# Side-chain changes in a minibinder against a RatA family toxin

The target was a type II toxin-antitoxin system RatA family toxin from Alphaproteobacteria, possibly a single domain of it. Its binding site spanned helices, strands and loops, mixing nonpolar side chains with a few charged ones.

Target sequence: MPQFSVSRSVPYTAEQVFAIARDVAKYKEFLPLVKRSLVRGVRMDEQGREHFEGELTVAYDKLRIEEVMTSRVTVDPAALTVTARSDQGPVKHLVSEWKIVPTGERRCDINFTVDYTLKSKMLQMVLSGMFDMAVRKIMSAFEERARQLYGPAIS

The starting design, a three-helix minibinder of 94 residues: DSQFAHLLIMVLIFIDEALTLVDRMADGGSEKLQRLKRDTYRAFADLFAASRRYHRAASAPDPDEDEVRRLADEAIRRAQDFARAFQRVVDEYN

Structure prediction before any mutation:
């Protein structure tokens, strides 16, 4: 069961948004705090899913913080999902997922979920609150990227 | 550590929003506002250090559950300190 979930409706097609979400190598061009984004070892399975290793460098210059995030990524065009798994560290099954759901002509829902567990419930509540704002900012970055690539949403 | 970084990016995005607001509120402000801004940055630095200690202890091969609990409690206290420091800036600005 996901520990955290956020959804946003956007005025772009599911195909347009999924194209942005799956292109992990381009994340450094538009996502906040991502200074480097690399994709390695792209391979396809028998179900048409794409698998690769993604590497993002996260930097916060104001406090001279830099960390590297490595994930095993699965892109499923039939489900319109981008799933990232990180197994290195104290959380055995840290899994995040973008799922894009068509909801109408030139509209879709962007759904983000993450499954993680900390021993402290209070710390988990604090992080969940921070994640909500952070994910909404990332979703805004996806929407702005869509505007740059596909033009303004037509009224 | 990849899991640490994964959780960290979301925390940093949140903190960047908060500190950007603090920067705007203190811009051109009194010496008291500038000091409260610096206190808020220090409080986050302390929170980050406490979070890293927690993560290191929790990721040990045979973690000491009492130590992990103690470090989690410390990280929560530093998060509360950050929230209070941020609120002091807001209160002084208004």
């Amino acid at each position: 069961m996901p520990q955290f979930s956020v959804s946003r409706s956007v005025p772009y097609t599911a195909e347009q948004v999924f194209a942005i979400a799956r292109d992990v190598a381009k994340y450094k061009e538009f996502l906040p705090l991502v200074k480097r984004s690399l994709v390695r070892g792209v391979r396809m399975d028998e179900q048409g899913r794409e698998h690769f290793e993604g590497e993002l460098t996260v930097a916060y210059d104001k406090l001279r913080i830099e960390e590297v995030m490595t994930s095993r990524v699965t892109v499923d065009p039939a489900a319109l999902t981008v799933t990232a798994r990180s197994d290195q560290g104290p959380v055995k099954h840290l899994v995040s997922e973008w799922k894009i759901v068509p909801t109408g002509e030139r509209r879709c829902d962007i759904n983000f979920t993450v499954d993680y567990t900390l021993k402290s419930k209070m710390l988990q509540m604090v992080l969940s609150g921070m994640f909500d704002m952070a994910v909404r900012k990332i979703m805004s970055a996806f929407e702005e990227r869509a505007r740059q690539l596909y033009g303004p949403a037509i009224s | 550590d990849s899991q640490f970084a994964h959780l960290l990016i979301m925390v940093l995005i949140f903190i960047d929003e908060a500190l950007t607001l603090v920067d705007r509120m203190a811009d051109g402000g009194s010496e008291k506002l500038q000091r409260l801004k610096r206190d808020t940055y220090r409080a986050f630095a302390d929170l980050f250090a406490a979070s890293r200690r927690y993560h290191r202890a929790a990721s040990a091969p045979d973690p000491d559950e009492d130590e992990v609990r103690r470090l989690a409690d410390e990280a929560i206290r530093r998060a509360q300190d950050f929230a209070r420091a941020f609120q002091r800036v807001v209160d002084e600005y208004n």

All structures and binding outcomes here were predicted by computer, not measured. Each variant was built on, and compared with, the best design so far, called the reference.

## L12F

As long as L12F was included, the binder was predicted to underperform the reference. Leucine on its first helix had rested against the target's Y60 and I65. Phenylalanine may have been too bulky there, but the variant could not be placed reliably, so its contacts were unknown.

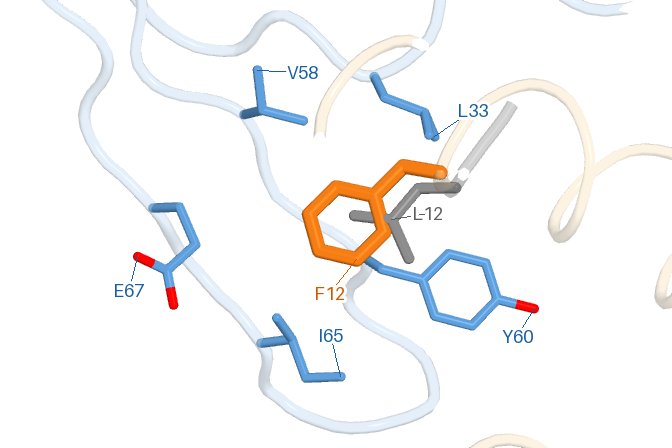
L12F near target Y60 and I65, with the old side chain gray, the new one orange and target residues blue. In every panel, a dashed line is a polar contact in that particular model; the discussion ignores those that don't recur across predictions.

## F48V and Y54F

With F48V and Y54F, predicted binding came out weaker. On the binder's second helix, F48 had touched target I65, and Y54 target L123. The changes removed a ring and a hydroxyl, respectively. No trustworthy pose emerged, and this variant alone could not separate their effects.

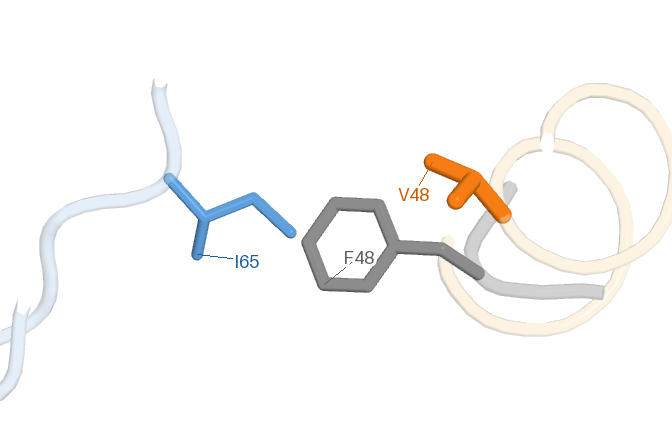
F48V near target I65, with the variant laid onto the earlier design's pose.

## I76M

For I76M, the predicted effect was a decrease in binding. Isoleucine on the third helix had met the target's M122 and L123. Its branched shape may have fitted better than flexible methionine, though the new pose was too uncertain to tell. The starting design remained the reference.

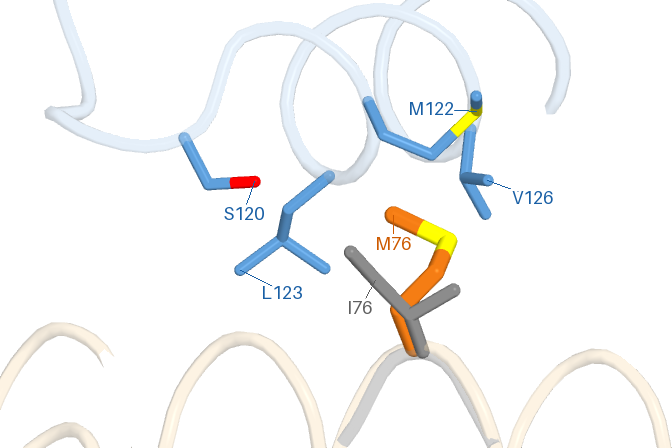
I76M near target M122, L123 and V126, overlaid on the earlier design's pose.

## F14P

Carrying F14P, the binder was expected to outbind the reference. Proline kept phenylalanine's contacts with target M130 and M133 and added A134, while binder I15 reached M130 and binder E17 left M133. Proline usually strains a helix, but its compactness perhaps let the first helix settle against the target. The change was carried forward.

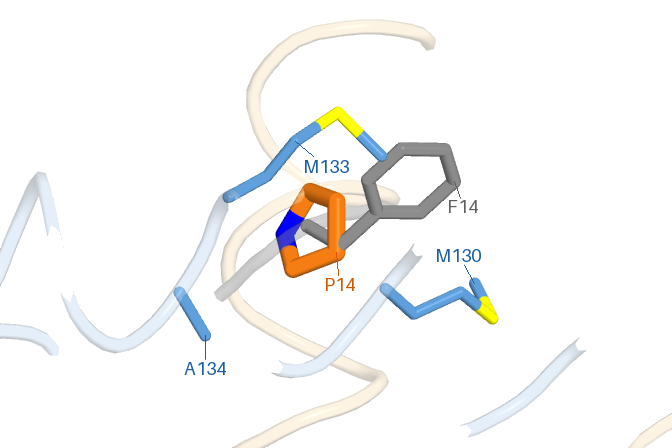
F14P beside target M130, M133 and A134.

## I9Y

With I9Y, modelled binding came out stronger. Isoleucine on the first helix had touched target V58. Tyrosine kept that contact, reached target V34 and hydrogen-bonded to the backbone of target P32. A long ring with a polar tip apparently suited this loop, even though binder I13 lost target L33. This variant became the reference.

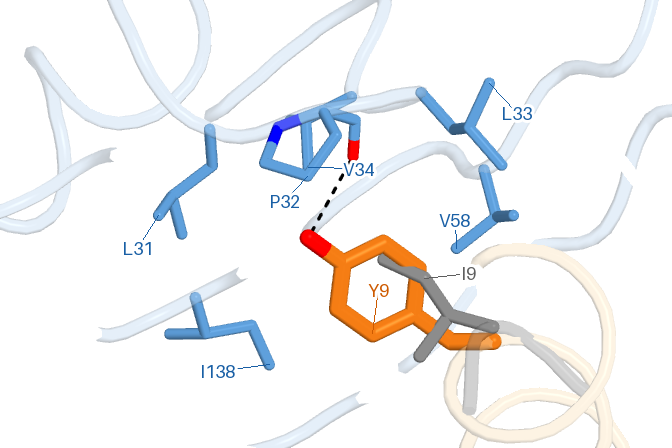
I9Y among target P32, L33, V34 and V58.

## Q3G and Y54F

For Q3G with Y54F, predicted binding was essentially unchanged. Glycine gave up glutamine's hydrogen bonds to the target backbone at S86, Q88 and V91. Binder F54 stayed against target L123 and added S120. Either the lost bonds mattered little or gains elsewhere offset them. Neither change was kept.

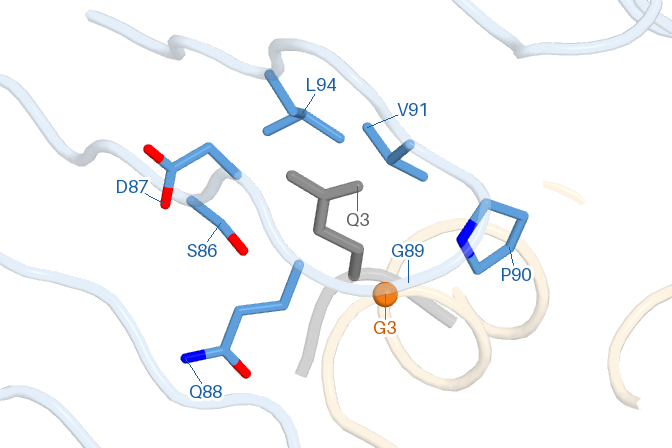
Q3G near target S86, Q88 and V91.

## Q3D

With Q3D included, the binder was predicted to track the reference closely. The shorter aspartate hydrogen-bonded to target S86 and the G89 backbone and stayed against Q88, but lost V91 and L94. This end of the first helix seemed tolerant, and glutamine stayed.

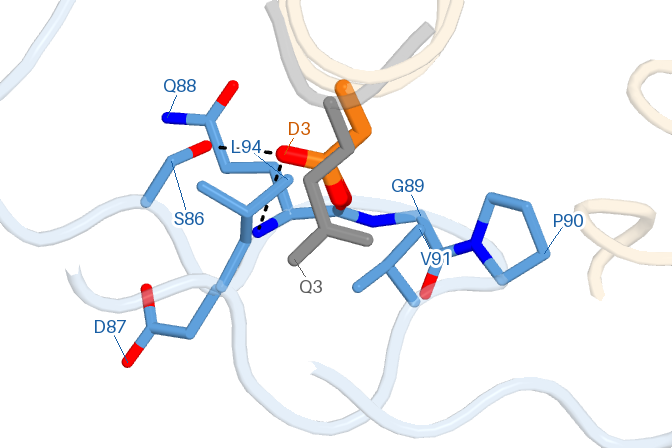
Q3D near target S86, Q88 and G89.

## D16N and E17D

With D16N and E17D, computed binding came out about equal to the reference. On the first helix, neutral N16 preserved the hydrogen bond to target Y60 but lost the salt bridge to target K62. D17, like glutamate before it, paired with target K137. The charge at 16 looked dispensable, and the reference stood.

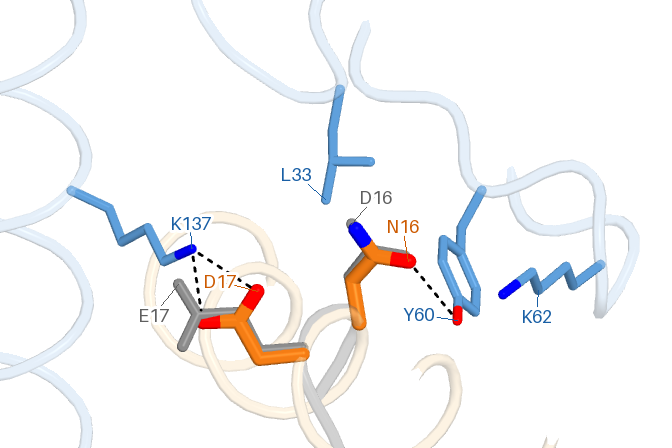
D16N and E17D with target Y60, K62 and K137.

## F44A and S51L

For F44A with S51L, the predicted effect was a large increase in binding. Both sat on the second helix. Alanine still touched target L63, as phenylalanine had, and leucine grazed target L123 and L127 where serine had made no steady contact.

The first helix also gained nonpolar contacts: L8 with target I65, V11 with target L127 and L12 with target L33. Meanwhile, binder Q3 lost target Q88 and G89, and binder P14 lost target A134. Redistributing bulk may have seated the helices better, but neither change was tested alone. Both were carried forward.

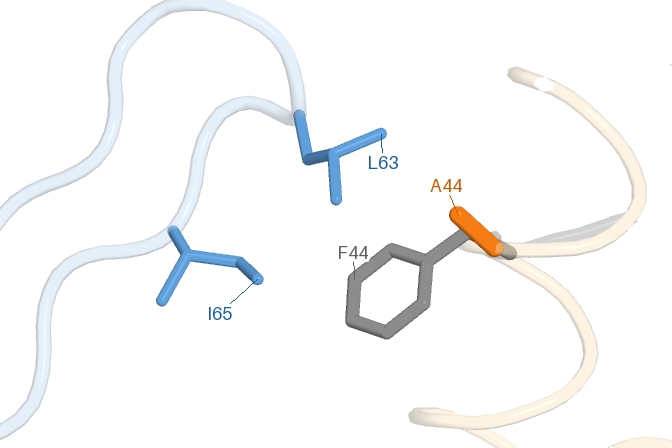
F44A beside target L63 and I65.

## Q3H

A binder bearing Q3H was expected to roughly match the new reference. Histidine retained the hydrogen bond to the target's S86 backbone, touched target V91 and added a backbone-mediated bond with target Y116. The extra contacts brought no clear advantage, so the change was left out.

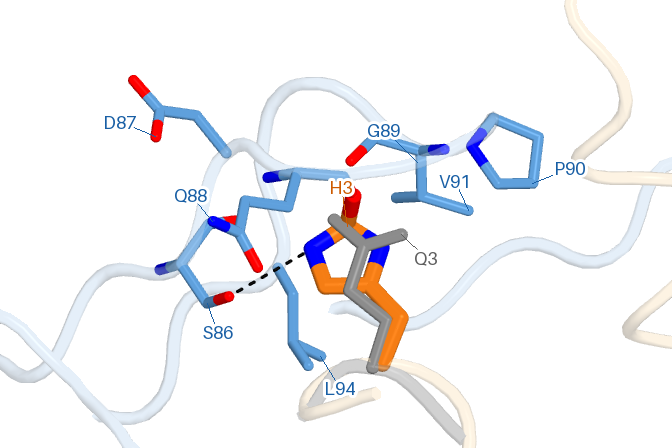
Q3H near target S86, V91 and L94.

## P14M and A79L

With P14M and A79L, predicted binding came out weaker. Methionine contacted target M130 and M133, as proline had. On the third helix, leucine met target V126 and M130, where alanine had only brushed V126. Two larger side chains may have crowded the target's helix, and binder S2, Q3 and A5 each lost an interaction. Neither change could be blamed alone, and both were dropped.

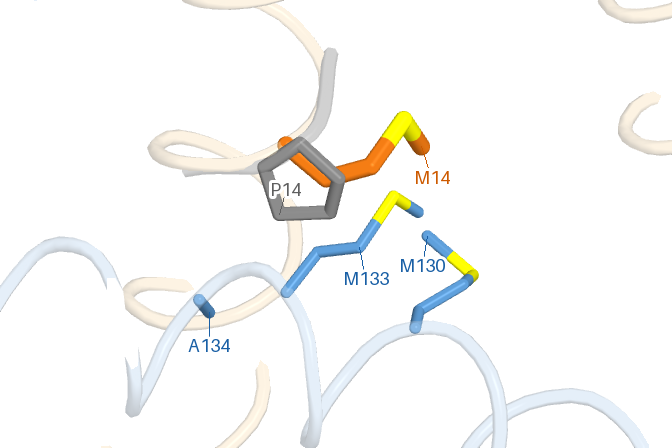
P14M beside target M130, M133 and A134.

## P14E

For P14E, the computed effect on binding was a decrease. Glutamate kept target M130 but lost M133, and binder L8 lost target I65. A longer, charged side chain probably suited this methionine patch poorly, consistent with a preference for something compact and nonpolar. Proline stayed.

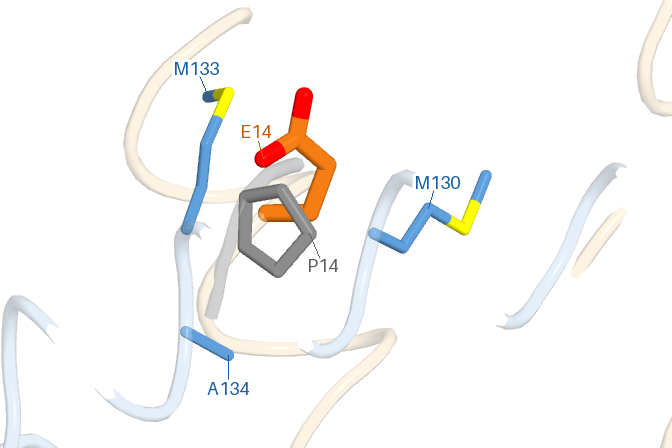
P14E beside target M130, M133 and A134.

## A58Q

As long as A58Q was present, predicted binding stayed close to the reference. Alanine on the second helix already touched target K119, and glutamine added a hydrogen bond to its backbone. Binder E65 lost its salt bridge to the same lysine, possibly cancelling the gain. Alanine was retained.

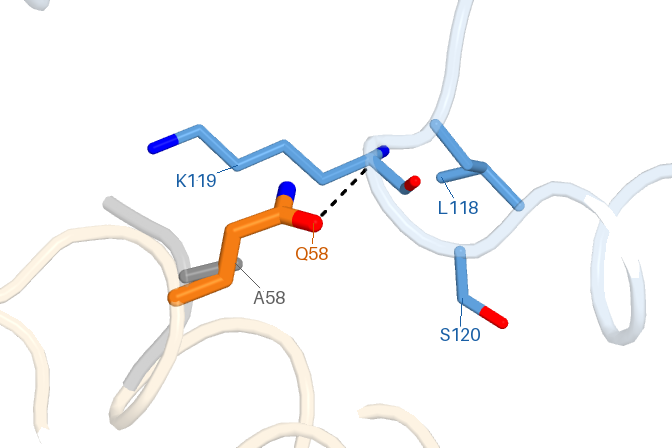
A58Q near target L118, K119 and S120.

## P63D

With P63D, modelled binding came out about level with the reference. Proline in this binder loop had only skimmed target K119, whereas aspartate formed a salt bridge with it. Binder E65 again lost its own bridge, suggesting that one acid had simply replaced another. The change was not adopted.

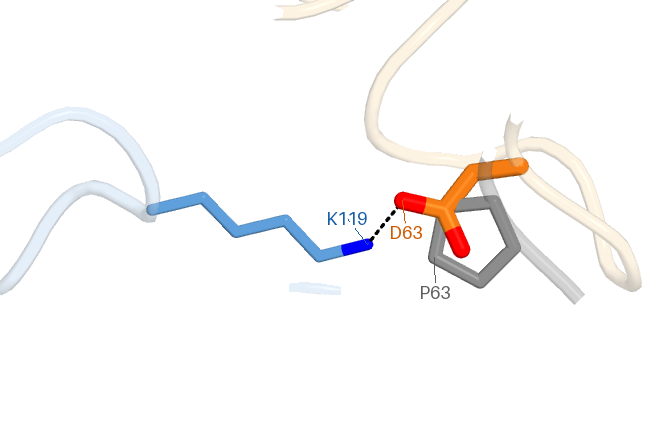
P63D beside target K119.

## D16F

For D16F, no real shift in binding was predicted. Phenylalanine kept aspartate's contacts with target L33 and Y60 but could not hydrogen-bond to Y60, which bonded to binder Y41 instead. Position 16 seemed to accept quite different chemistries, and aspartate stayed.

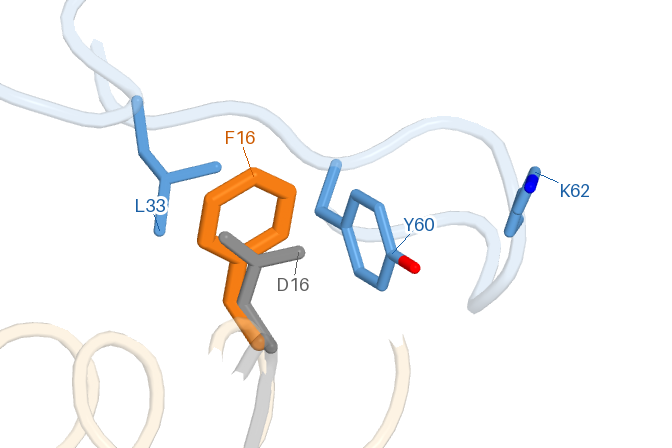
D16F with target L33, Y60 and K62.

## Y41Q and F48Q

With Y41Q and F48Q included, the binder was predicted to perform much like the reference. On the second helix, Q41 lost tyrosine's contact with target K62 and scarcely reached target L63. Q48 lost L63 but held target I65, suggesting that a ring was not essential there in this design. Neither change was kept.

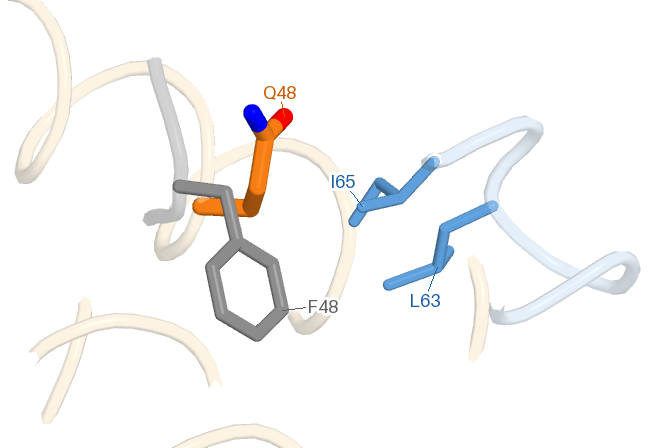
F48Q beside target L63 and I65.

## What the predictions favor

The best design overall was the variant that added F44A and S51L to F14P and I9Y. Its predicted binding was far better than the start's, and its interface was modelled with confidence.

Its sequence: DSQFAHLLYMVLIPIDEALTLVDRMADGGSEKLQRLKRDTYRAAADLFAALRRYHRAASAPDPDEDEVRRLADEAIRRAQDFARAFQRVVDEYN

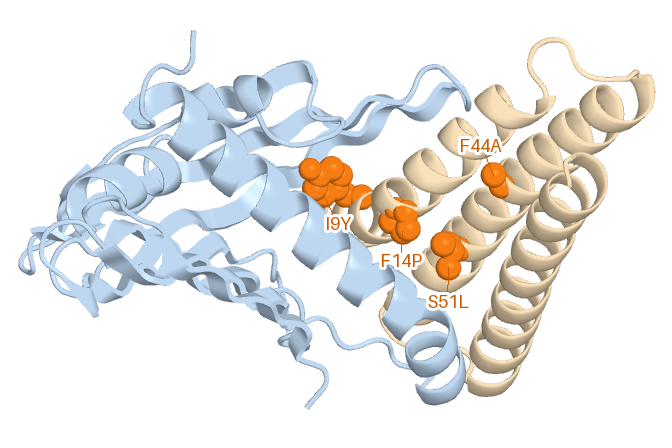
The whole final complex, with the target pale blue, the binder pale orange and side chains that differ from the start as orange spheres.

The binder's first helix carried most of the interface. L7, M10, V11 and I13 laid nonpolar side chains against the target's L127, F131, A134 and I138, while binder L8 and L12 covered target I65. Around them, binder E17, D23, R52 and E65 formed salt bridges with target K137, K62, E67 and K119, respectively.

The predictions favor a binder with tyrosine at 9 to reach the target's P32 backbone, compact proline at 14, leucine at 12 and isoleucine at 76. They also favor small alanine at 44 together with nonpolar leucine at 51. Positions 3, 16, 58 and 63 appeared permissive, and new polar contacts among them earned little.

The predictions argue against phenylalanine at 12, glutamate at 14 and methionine at 76, and against pairing F48V with Y54F or P14M with A79L. Above all, they suggest that this target wants side chains sized to fit its nonpolar surface.